# Tuning a minibinder against a Verrucomicrobiales lipocalin-like protein

The target is a lipocalin-like domain-containing protein from Verrucomicrobiales.

Target sequence: MKNSSLLSLVLSSMFLLSGTSSRAENLAEILESAGLGTLIGTWVDQDTNGQAISLTYTWRIKDRVLGLSIKAPGDDSEGLIAVDPESGEVMQVSADENGGVGMGQWTEENGVATLILKTVDSDKKEETVKVSHRIENDQLIVGLQNSTTGDAGAITLVRKAE

Starting minibinder: EKEKKKKFKKKIDKALKKLETKEEAKKAMKIVKKFLEKKAEKGNEDAETALRVGERWEGFGKKGVIKVMLVLIPDLSDEELDELLKEILQ

Co-folded model of the target and the binder:
């Protein structure tokens, strides 16, 4: 396969399909590896059936850009999650209805996918929060550790019917 | 109703910001639980749910949990809220 530059262009496309090694994982592959392959959809907190909190994960761009919509009375927020192509790290940016913003990256702690999120509220107060995600027995367990205040807790969410 | 919930939340947030220590937040949680226990004894199912949240979401930060617990009570009047927040801030 030593022919012209046109043949090289065609073969370059086919090499992507032939599974050449060492390609960076897309976000969907990373989620699958982290045990979050079924994350897509709407999850409602088990205790109030979503009156207190619900999370909706959707592909904004299939397999590459994940959207997170959080519904909580008076604290709605939106986030985008994608892979940084330079580092291979999963990055997140978020904003809430109260003027707060967050920026962070996903990592693994003790085998659990964990977001390290730096937040700034509308009063310019800064906090660092760790948010863990795991799916067990068709339940999404979200843990939160506020490194600034020392608060920690977990919420169990179940899939919204439909 | 969305406009009412925003005013309700803002009033709660304003009061809770005045609680500066863990001791104050713990006292506030106790006051809120006692208030909700009275409503639950009268058969208020939303108060029962809020108390369950207060127990199961322990560790999420008492101020944040208190806010959720109070927002879960749709028939909480402005007068009841004002009285409760005043007691919390004593």
């Amino acid at each position: 396969m030593k022919n012209s530059s046109l043949l090289s262009l065609v073969l370059s496309s086919m090499f992507l399909l032939s599974g050449t090694s060492s390609r960076a994982e897309n976000l969907a592959e990373i989620l699958e590896s982290a045990g979050l392959g079924t994350l897509i959809g709407t999850w409602v907190d088990q205790d109030t059936n979503g009156q207190a909190i619900s999370l909706t994960y959707t592909w904004r761009i299939k397999d590459r850009v994940l959207g997170l919509s959080i519904k909580a009375p008076g604290d709605d927020s939106e986030g985008l999650i994608a892979v940084d192509p330079e580092s291979g790290e999963v990055m997140q940016v978020s904003a809430d209805e109260n003027g707060g913003v967050g920026m962070g990256q996903w990592t693994e702690e003790n085998g659990v996918a964990t977001l390290i999120l730096k937040t700034v509220d509308s009063d310019k107060k800064e906090e660092t929060v760790k948010v863990s995600h795991r799916i067990e027995n068709d339940q999404l367990i979200v843990g939160l550790q506020n490194s600034t205040t020392g608060d920690a807790g977990a919420i169990t969410l179940v899939r919204k019917a439909e | 109703e969305k406009e009412k919930k925003k005013k309700f939340k803002k009033k709660i947030d304003k009061a809770l910001k005045k609680l500066e220590t863990k001791e104050e937040a713990k006292k506030a949680m106790k006051i809120v639980k006692k208030f909700l226990e009275k409503k639950a004894e009268k058969g208020n199912e939303d108060a029962e749910t809020a108390l369950r949240v207060g127990e199961r979401w322990e560790g999420f930060g008492k101020k944040g949990v208190i806010k959720v617990m109070l927002v879960l009570i749709p028939d909480l009047s402005d007068e009841e809220l004002d009285e409760l927040l005043k007691e919390i801030l004593q």

Every structure and binding effect here is computed rather than measured.

## Helix 4, the outer surface and the strand at target Ala152

Would you expect changing binder Glu41 to Lys and Val68 to Ile to help it engage the target? No, predicted engagement seems unaffected. Position 41, in helix 2, makes no lasting target contact with either charge. In helix 4, Ile68 rests against target Ala52 as valine did, so its extra carbon finds no new partner. Elsewhere, binder Lys67 gains a hydrogen bond to the backbone of target Gly74, while binder Lys9 loses touch with that glycine. The starting design stays.

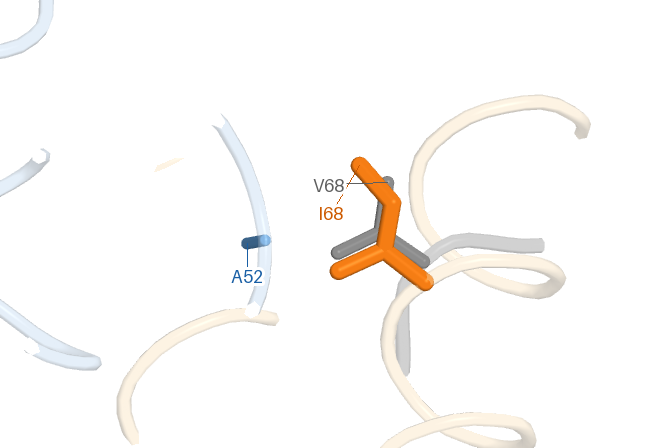
Binder Val68 to Ile beside target Ala52, with the old side chain gray, the new one orange and the target residue blue. Dashes in these pictures mark polar contacts in a single prediction; the discussion ignores those that don't recur across predictions.

Is there any binding benefit from changing binder Ser77 to Thr? No benefit and no harm is predicted. This loop residue has no steady hold on the target before or after, so the added methyl group presumably has nothing to press against. Serine stays.

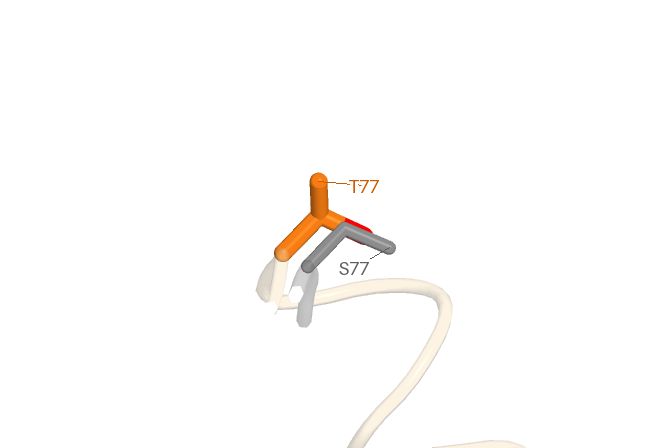
Binder Ser77 to Thr, with no target residue near enough to draw.

How does a mutant with Lys6 to Arg and Gly59 to Val bind compared with the starting design? It is predicted to bind far more weakly, and it cannot be reliably placed on the target. Binder Lys6 had no regular partner, but Gly59 in helix 3 formed a backbone-to-backbone hydrogen bond with target Ala152. Glycine lets backbones approach closely, and a branched valine may obstruct that, although the two changes are not tested separately. Both are dropped.

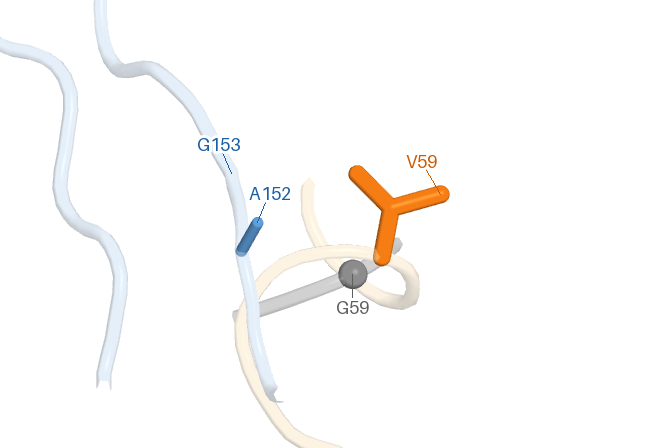
Binder Gly59 to Val, laid onto the earlier design's pose, near target Ala152 and Gly153.

Is the Ile31 to Lys mutant worth pursuing? Not for binding, which is predicted to be essentially unchanged. Replacing a hydrophobic side chain with a charged one is a big chemical step, but neither engages the target from this spot in helix 2. Isoleucine stays.

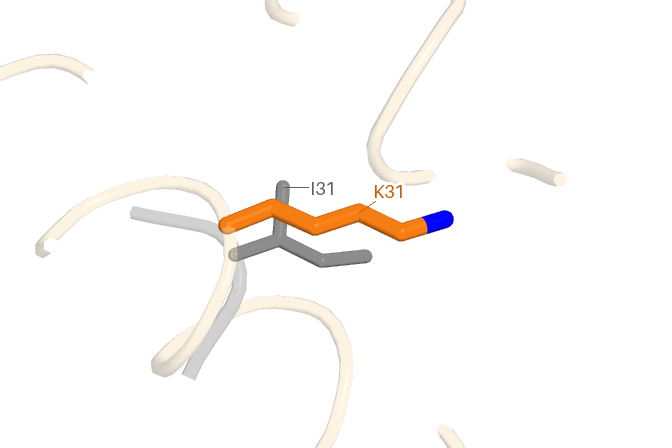
Binder Ile31 to Lys, with no target residue within drawing range.

## Helices 3 and 4 against the target's strands and loops

Is a mutant with Trp57 to Leu and Phe60 to Ile an improvement or a regression? It is a predicted improvement, and becomes the best design so far. In helix 3, Trp57 lay against target Asp45, Ala52 and Ile155 and hydrogen-bonded to Asp47, whereas leucine meets target Ile53 and Ile155. Ile60 keeps phenylalanine's contacts with target Leu144 and Ile155 but gives up Gly153 and Ala154.

The binder also shifts. Its Arg52 gains a salt bridge to target Asp47, its Val53 reaches the same aspartate, and its Arg56 leans on target Gln46. Binder Thr49 leaves target Thr48, and binder Gly59 loses its backbone hydrogen bond. The smaller side chains may let the helix settle more favorably, though neither change can be credited alone.

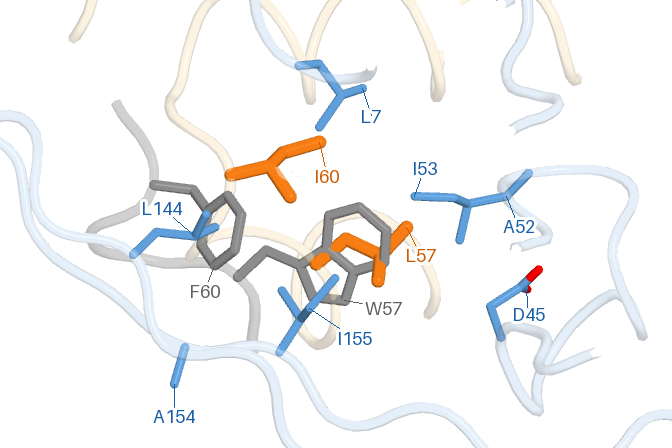
Binder Trp57 to Leu and Phe60 to Ile, among target residues including Ile53, Leu144 and Ile155.

What does changing binder Lys67 to Arg and Leu72 to Ile do to binding? It weakens predicted binding, so neither helix 4 change is kept. Arginine preserves the salt bridge to target Asp75 but lacks lysine's hydrogen bond to the Gly74 backbone. Ile72 still touches target Gln51 but no longer Thr48, and binder Arg56 slips off target Gln46. Since charge and hydrophobicity are conserved, shape probably matters at one or both positions.

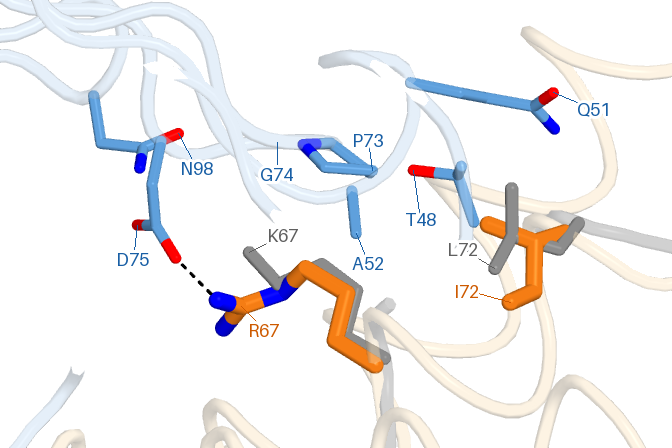
Binder Lys67 to Arg and Leu72 to Ile, with target residues including Thr48, Gln51, Gly74 and Asp75.

Would you expect changing binder Lys17 to Val and Val53 to Ile to help engagement? No, it is predicted to hinder it severely, and no dependable bound arrangement emerges. Valine cannot supply the salt bridge that Lys17, in helix 1, made with target Asp123. Binder Val53 sat against target Asp47 and Ala52, where isoleucine may be too bulky. Either change could be responsible, and both are discarded.

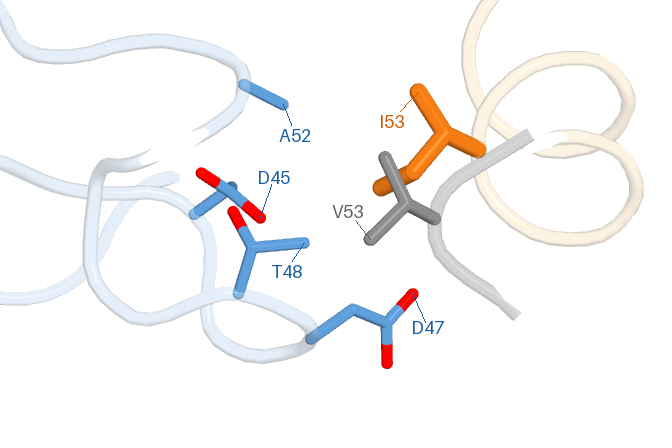
Binder Val53 to Ile near target Asp45, Asp47, Thr48 and Ala52.

Does any binding benefit come from changing binder Arg56 to Asp and Leu72 to Tyr? None. The pair is a large predicted liability, and the binder's placement becomes uncertain. Arg56 lay along target Gln46 and Asp47 and formed a salt bridge with the latter, so aspartate would likely turn attraction into repulsion. Tyrosine might also crowd target Thr48 and Gln51, where leucine fitted. Neither is kept.

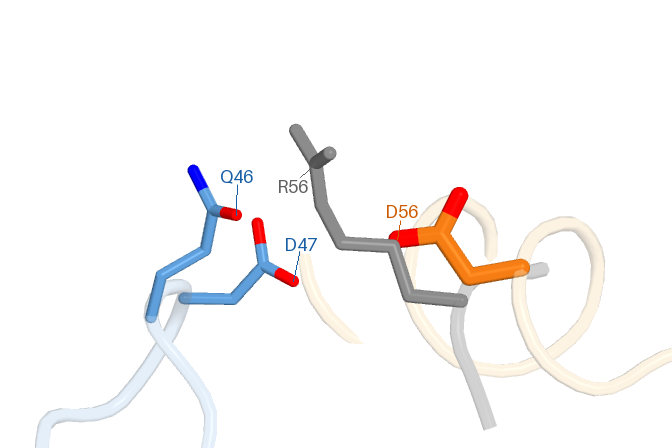
Binder Arg56 to Asp, laid onto the earlier design's pose, beside target Gln46 and Asp47.

How does a mutant with Leu57 to Gln and Lys67 to Leu compare with the best design so far? It is expected to bind far more weakly and is set aside. With no trustworthy complex, only the old contacts offer clues. Glutamine puts a polar amide where leucine met target Ile53 and Ile155, while Leu67 can neither pair with target Asp75 nor give a side-chain hydrogen bond to Gly74. Each change appears to mismatch its surroundings.

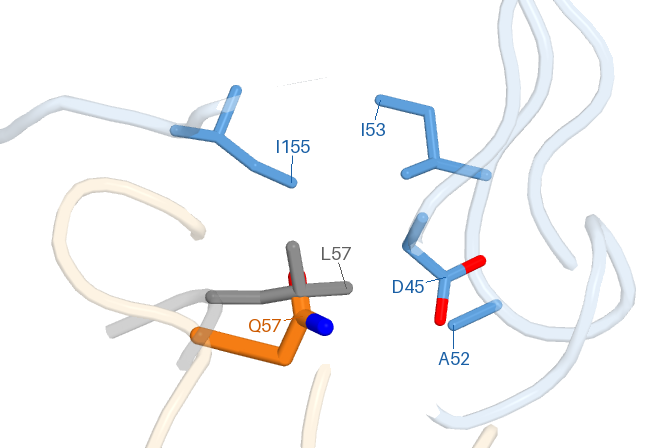
Binder Leu57 to Gln with target Asp45, Ala52, Ile53 and Ile155.

Is a mutant with Lys9 to Arg and Val53 to Ile worth pursuing? No, its predicted binding is far worse, and it finds no convincing position on the target. Binder Lys9 had rested on target Pro73 and Gly74, and binder Val53 on target Asp47 and Ala52. Isoleucine at 53 has now accompanied a large loss alongside two different changes. That suggests a tight space, though Arg9 may contribute here.

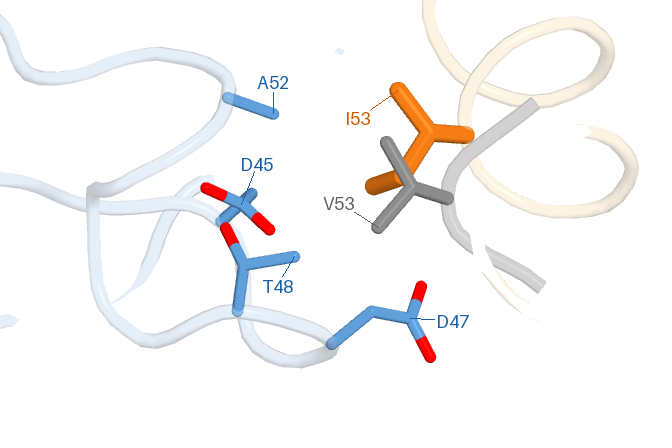
Binder Val53 to Ile, shown with target Asp45, Asp47, Thr48 and Ala52.

## Around target Pro73 and Ile155

Is the Val71 to Met mutant an improvement or a regression? It is an improvement in predicted binding, and becomes the best design so far. Both side chains reach from helix 4 to target Pro73, but the longer, flexible methionine may fit the proline ring better.

The benefit could also be indirect. Binder Lys9 now touches target Glu97 and hydrogen-bonds to Asn98, and binder Val68 reaches target Pro73. Meanwhile, binder Val53 and Leu72 lose contact with target Asp47 and Thr48, respectively.

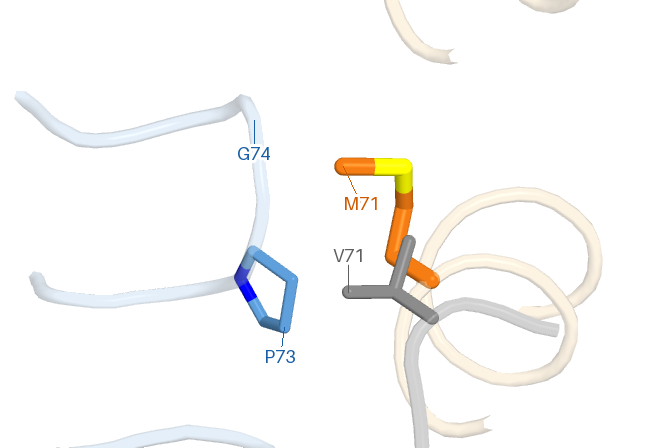
Binder Val71 to Met beside target Pro73 and Gly74.

What does changing binder Leu57 to Gln and Met71 to Val do? It greatly weakens modelled binding, and the mutant is dropped. Leu57 touched target Asp45, Ile53 and Ile155. Glutamine keeps only Ile155 and adds a hydrogen bond to the backbone of target Thr156. Val71 still meets target Pro73 and binder Leu72 regains target Thr48, but binder Lys9 loses target Gly74, Glu97 and Asn98. Undoing methionine probably explains part of the loss, and the new hydrogen bond seems a poor trade for leucine's packing.

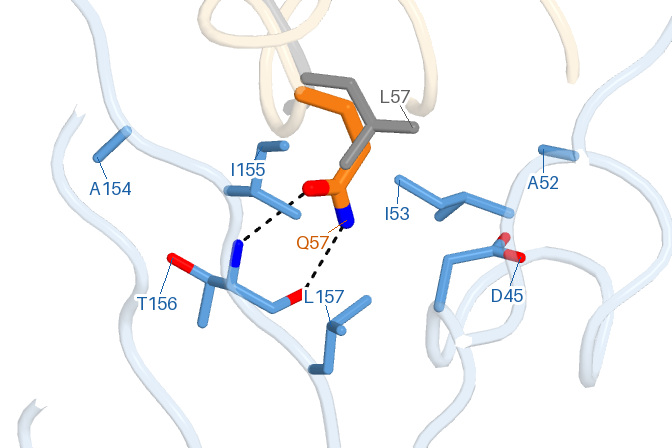
Binder Leu57 to Gln among target residues including Asp45, Ile53, Ile155 and Thr156.

Should changing binder Arg56 to Tyr and Leu57 to Gln help it engage the target? No, the prediction is a severe hindrance, with no well-defined complex. Tyrosine lacks the charge for a salt bridge with target Asp47, and glutamine again brings polarity to the patch formed by target Ile53 and Ile155. Both may hurt, and neither is carried forward.

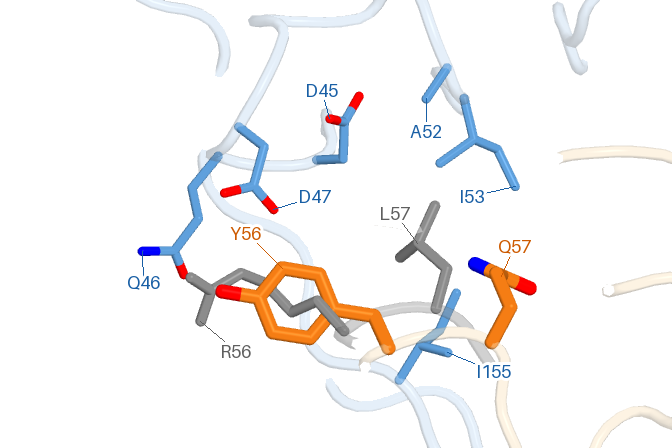
Binder Arg56 to Tyr and Leu57 to Gln, laid onto the earlier design's pose, near target Gln46, Asp47, Ile53 and Ile155.

Is there any benefit from changing binder Arg56 to Ile and Ile60 to Phe? None. Together they are a major liability for computed binding and are rejected. Ile56 touches target Asp47 and Ile155 but forms no salt bridge, and binder Leu57 loses target Ile155.

Other contacts grow. Phe60 adds target Gly153 and Ala154, binder Lys17 presses on target Asp123, and binder Lys22 and Gly59 hydrogen-bond to the target backbone at Thr149 and Ala152, respectively. These gains apparently cannot offset the lost charge pair and the disturbed leucine.

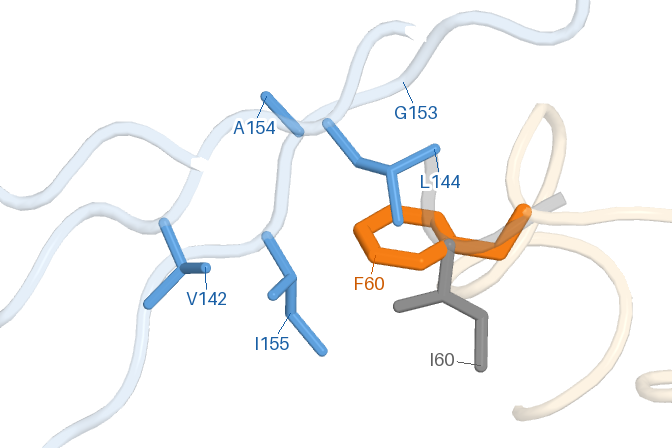
Binder Ile60 to Phe with target Val142, Leu144, Gly153, Ala154 and Ile155.

How does a mutant with Lys7 to Arg and Ile60 to Phe bind relative to the best design so far? It is predicted to bind about as well, and is not adopted. Binder position 7 has no persistent partner either way. Phe60 adds target Leu7, Gly153 and Ala154 to Leu144 and Ile155. Binder Lys22 bonds to the backbone of target Thr149, and binder Met71 reaches target Gly74. Phenylalanine thus seems tolerated without being helpful, which points to Arg56 to Ile as the likelier problem in the previous mutant.

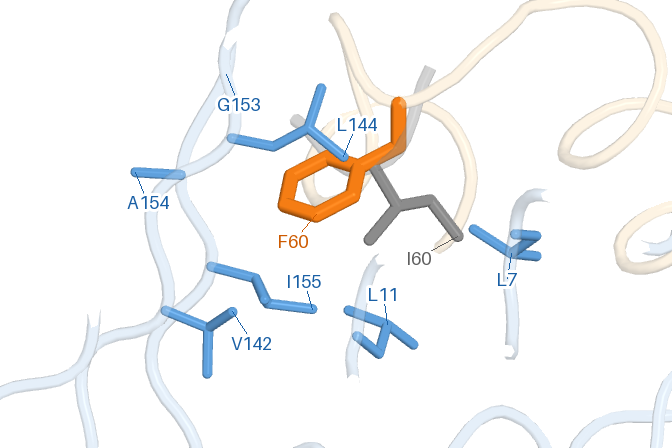
Binder Ile60 to Phe among target residues including Leu7, Leu144, Gly153, Ala154 and Ile155.

## Helices 2 and 4

Is a mutant with Lys22 to Arg and Val68 to Ile worth pursuing? Yes, it is predicted to bind better, and becomes the best design so far. In helix 2, Arg22 keeps lysine's hydrogen bond to the backbone of target Gly150 and adds a salt bridge to Asp151. Its broad guanidinium group can serve both partners. Ile68 touches target Ala52 and Pro73 as valine did, while binder Ile60 loses target Leu144. The salt bridge is a plausible source of the gain, especially as Ile68 appeared earlier in a neutral mutant, but Arg22 is not tested alone.

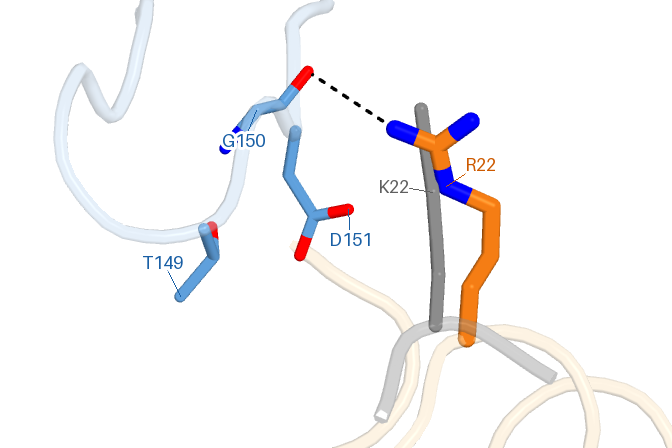
Binder Lys22 to Arg beside target Thr149, Gly150 and Asp151.

Does changing binder Glu41 to Lys and Met71 to Val give an improvement or a regression? It gives a predicted regression, so neither change is kept. Position 41 remains unengaged. Val71 still touches target Pro73 and binder Ile60 regains target Leu144, but binder Lys9 loses target Glu97 and binder Leu72 loses target Ala52. Because methionine helped on its own, its removal is the likely cause.

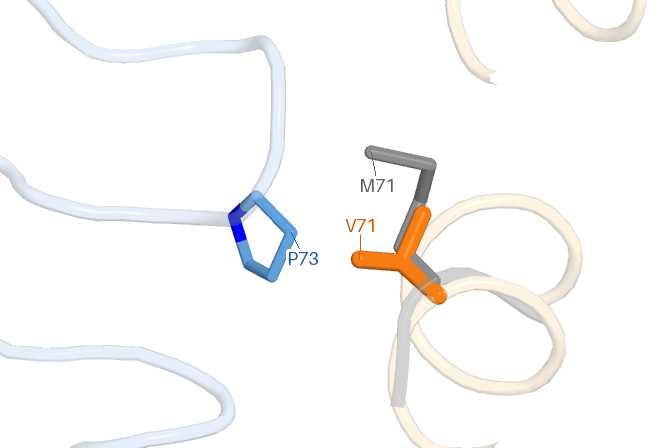
Binder Met71 to Val next to target Pro73.

What does changing binder Ile31 to Lys and Glu41 to Lys do to binding? Nothing notable: predicted binding holds steady, and the changes are left out. Neither helix 2 position has a stable target contact before or after. Positive charge seems to offer little without a partner within reach.

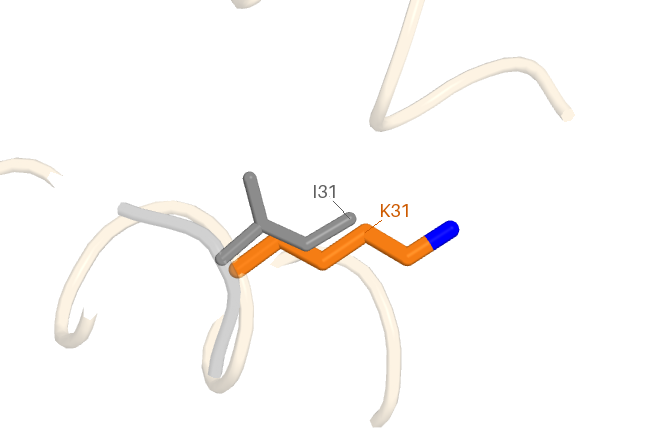
Binder Ile31 to Lys, with no target residue close enough to show.

## The whole interface

The overall best design carries Lys22 to Arg, Trp57 to Leu, Phe60 to Ile, Val68 to Ile and Val71 to Met. It is predicted to bind far better than the starting design, and its interface is modelled with confidence.

Final minibinder: EKEKKKKFKKKIDKALKKLETREEAKKAMKIVKKFLEKKAEKGNEDAETALRVGERLEGIGKKGVIKIMLMLIPDLSDEELDELLKEILQ

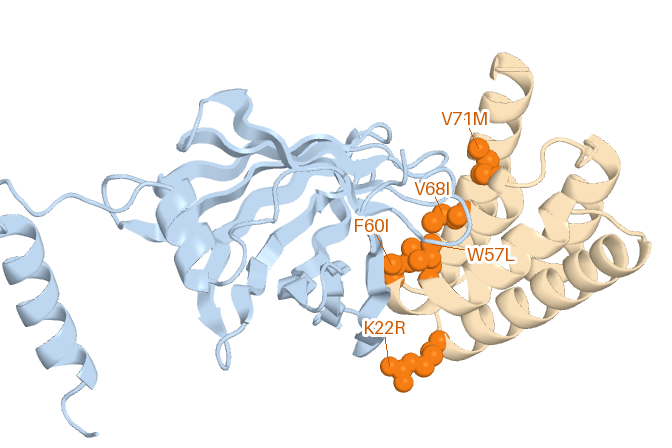
The final complex, with the target pale blue, the binder pale orange and the side chains that differ from the start as orange spheres.

The predictions favor positive side chains placed directly against the target's aspartates. Binder Arg52 and Arg56 pair with target Asp47, Lys67 with target Asp75, Lys17 with target Asp123, and Arg22 with target Asp151. Binder Lys9 adds a hydrogen bond to target Asn98.

They also favor well-fitted hydrophobic side chains along helices 3 and 4. Binder Leu57 meets target Ile53 and Ile155, and position 60 accepts isoleucine or phenylalanine against target Ile155. A compact Val53 suits the space by target Asp47 and Ala52. At target Pro73, methionine is preferred over valine at binder position 71, flanked by isoleucine or valine at 68 and by Leu72 on target Gln51.

The predictions argue against removing the positive charge at binder position 56, placing glutamine at 57 or enlarging Val53 to isoleucine. More tentatively, they discourage valine at 59 and replacing Lys67 or Leu72. All of these warnings rest on paired changes. The changes tried at binder positions 31, 41 and 77, which do not engage the target, bring no expected gain in binding.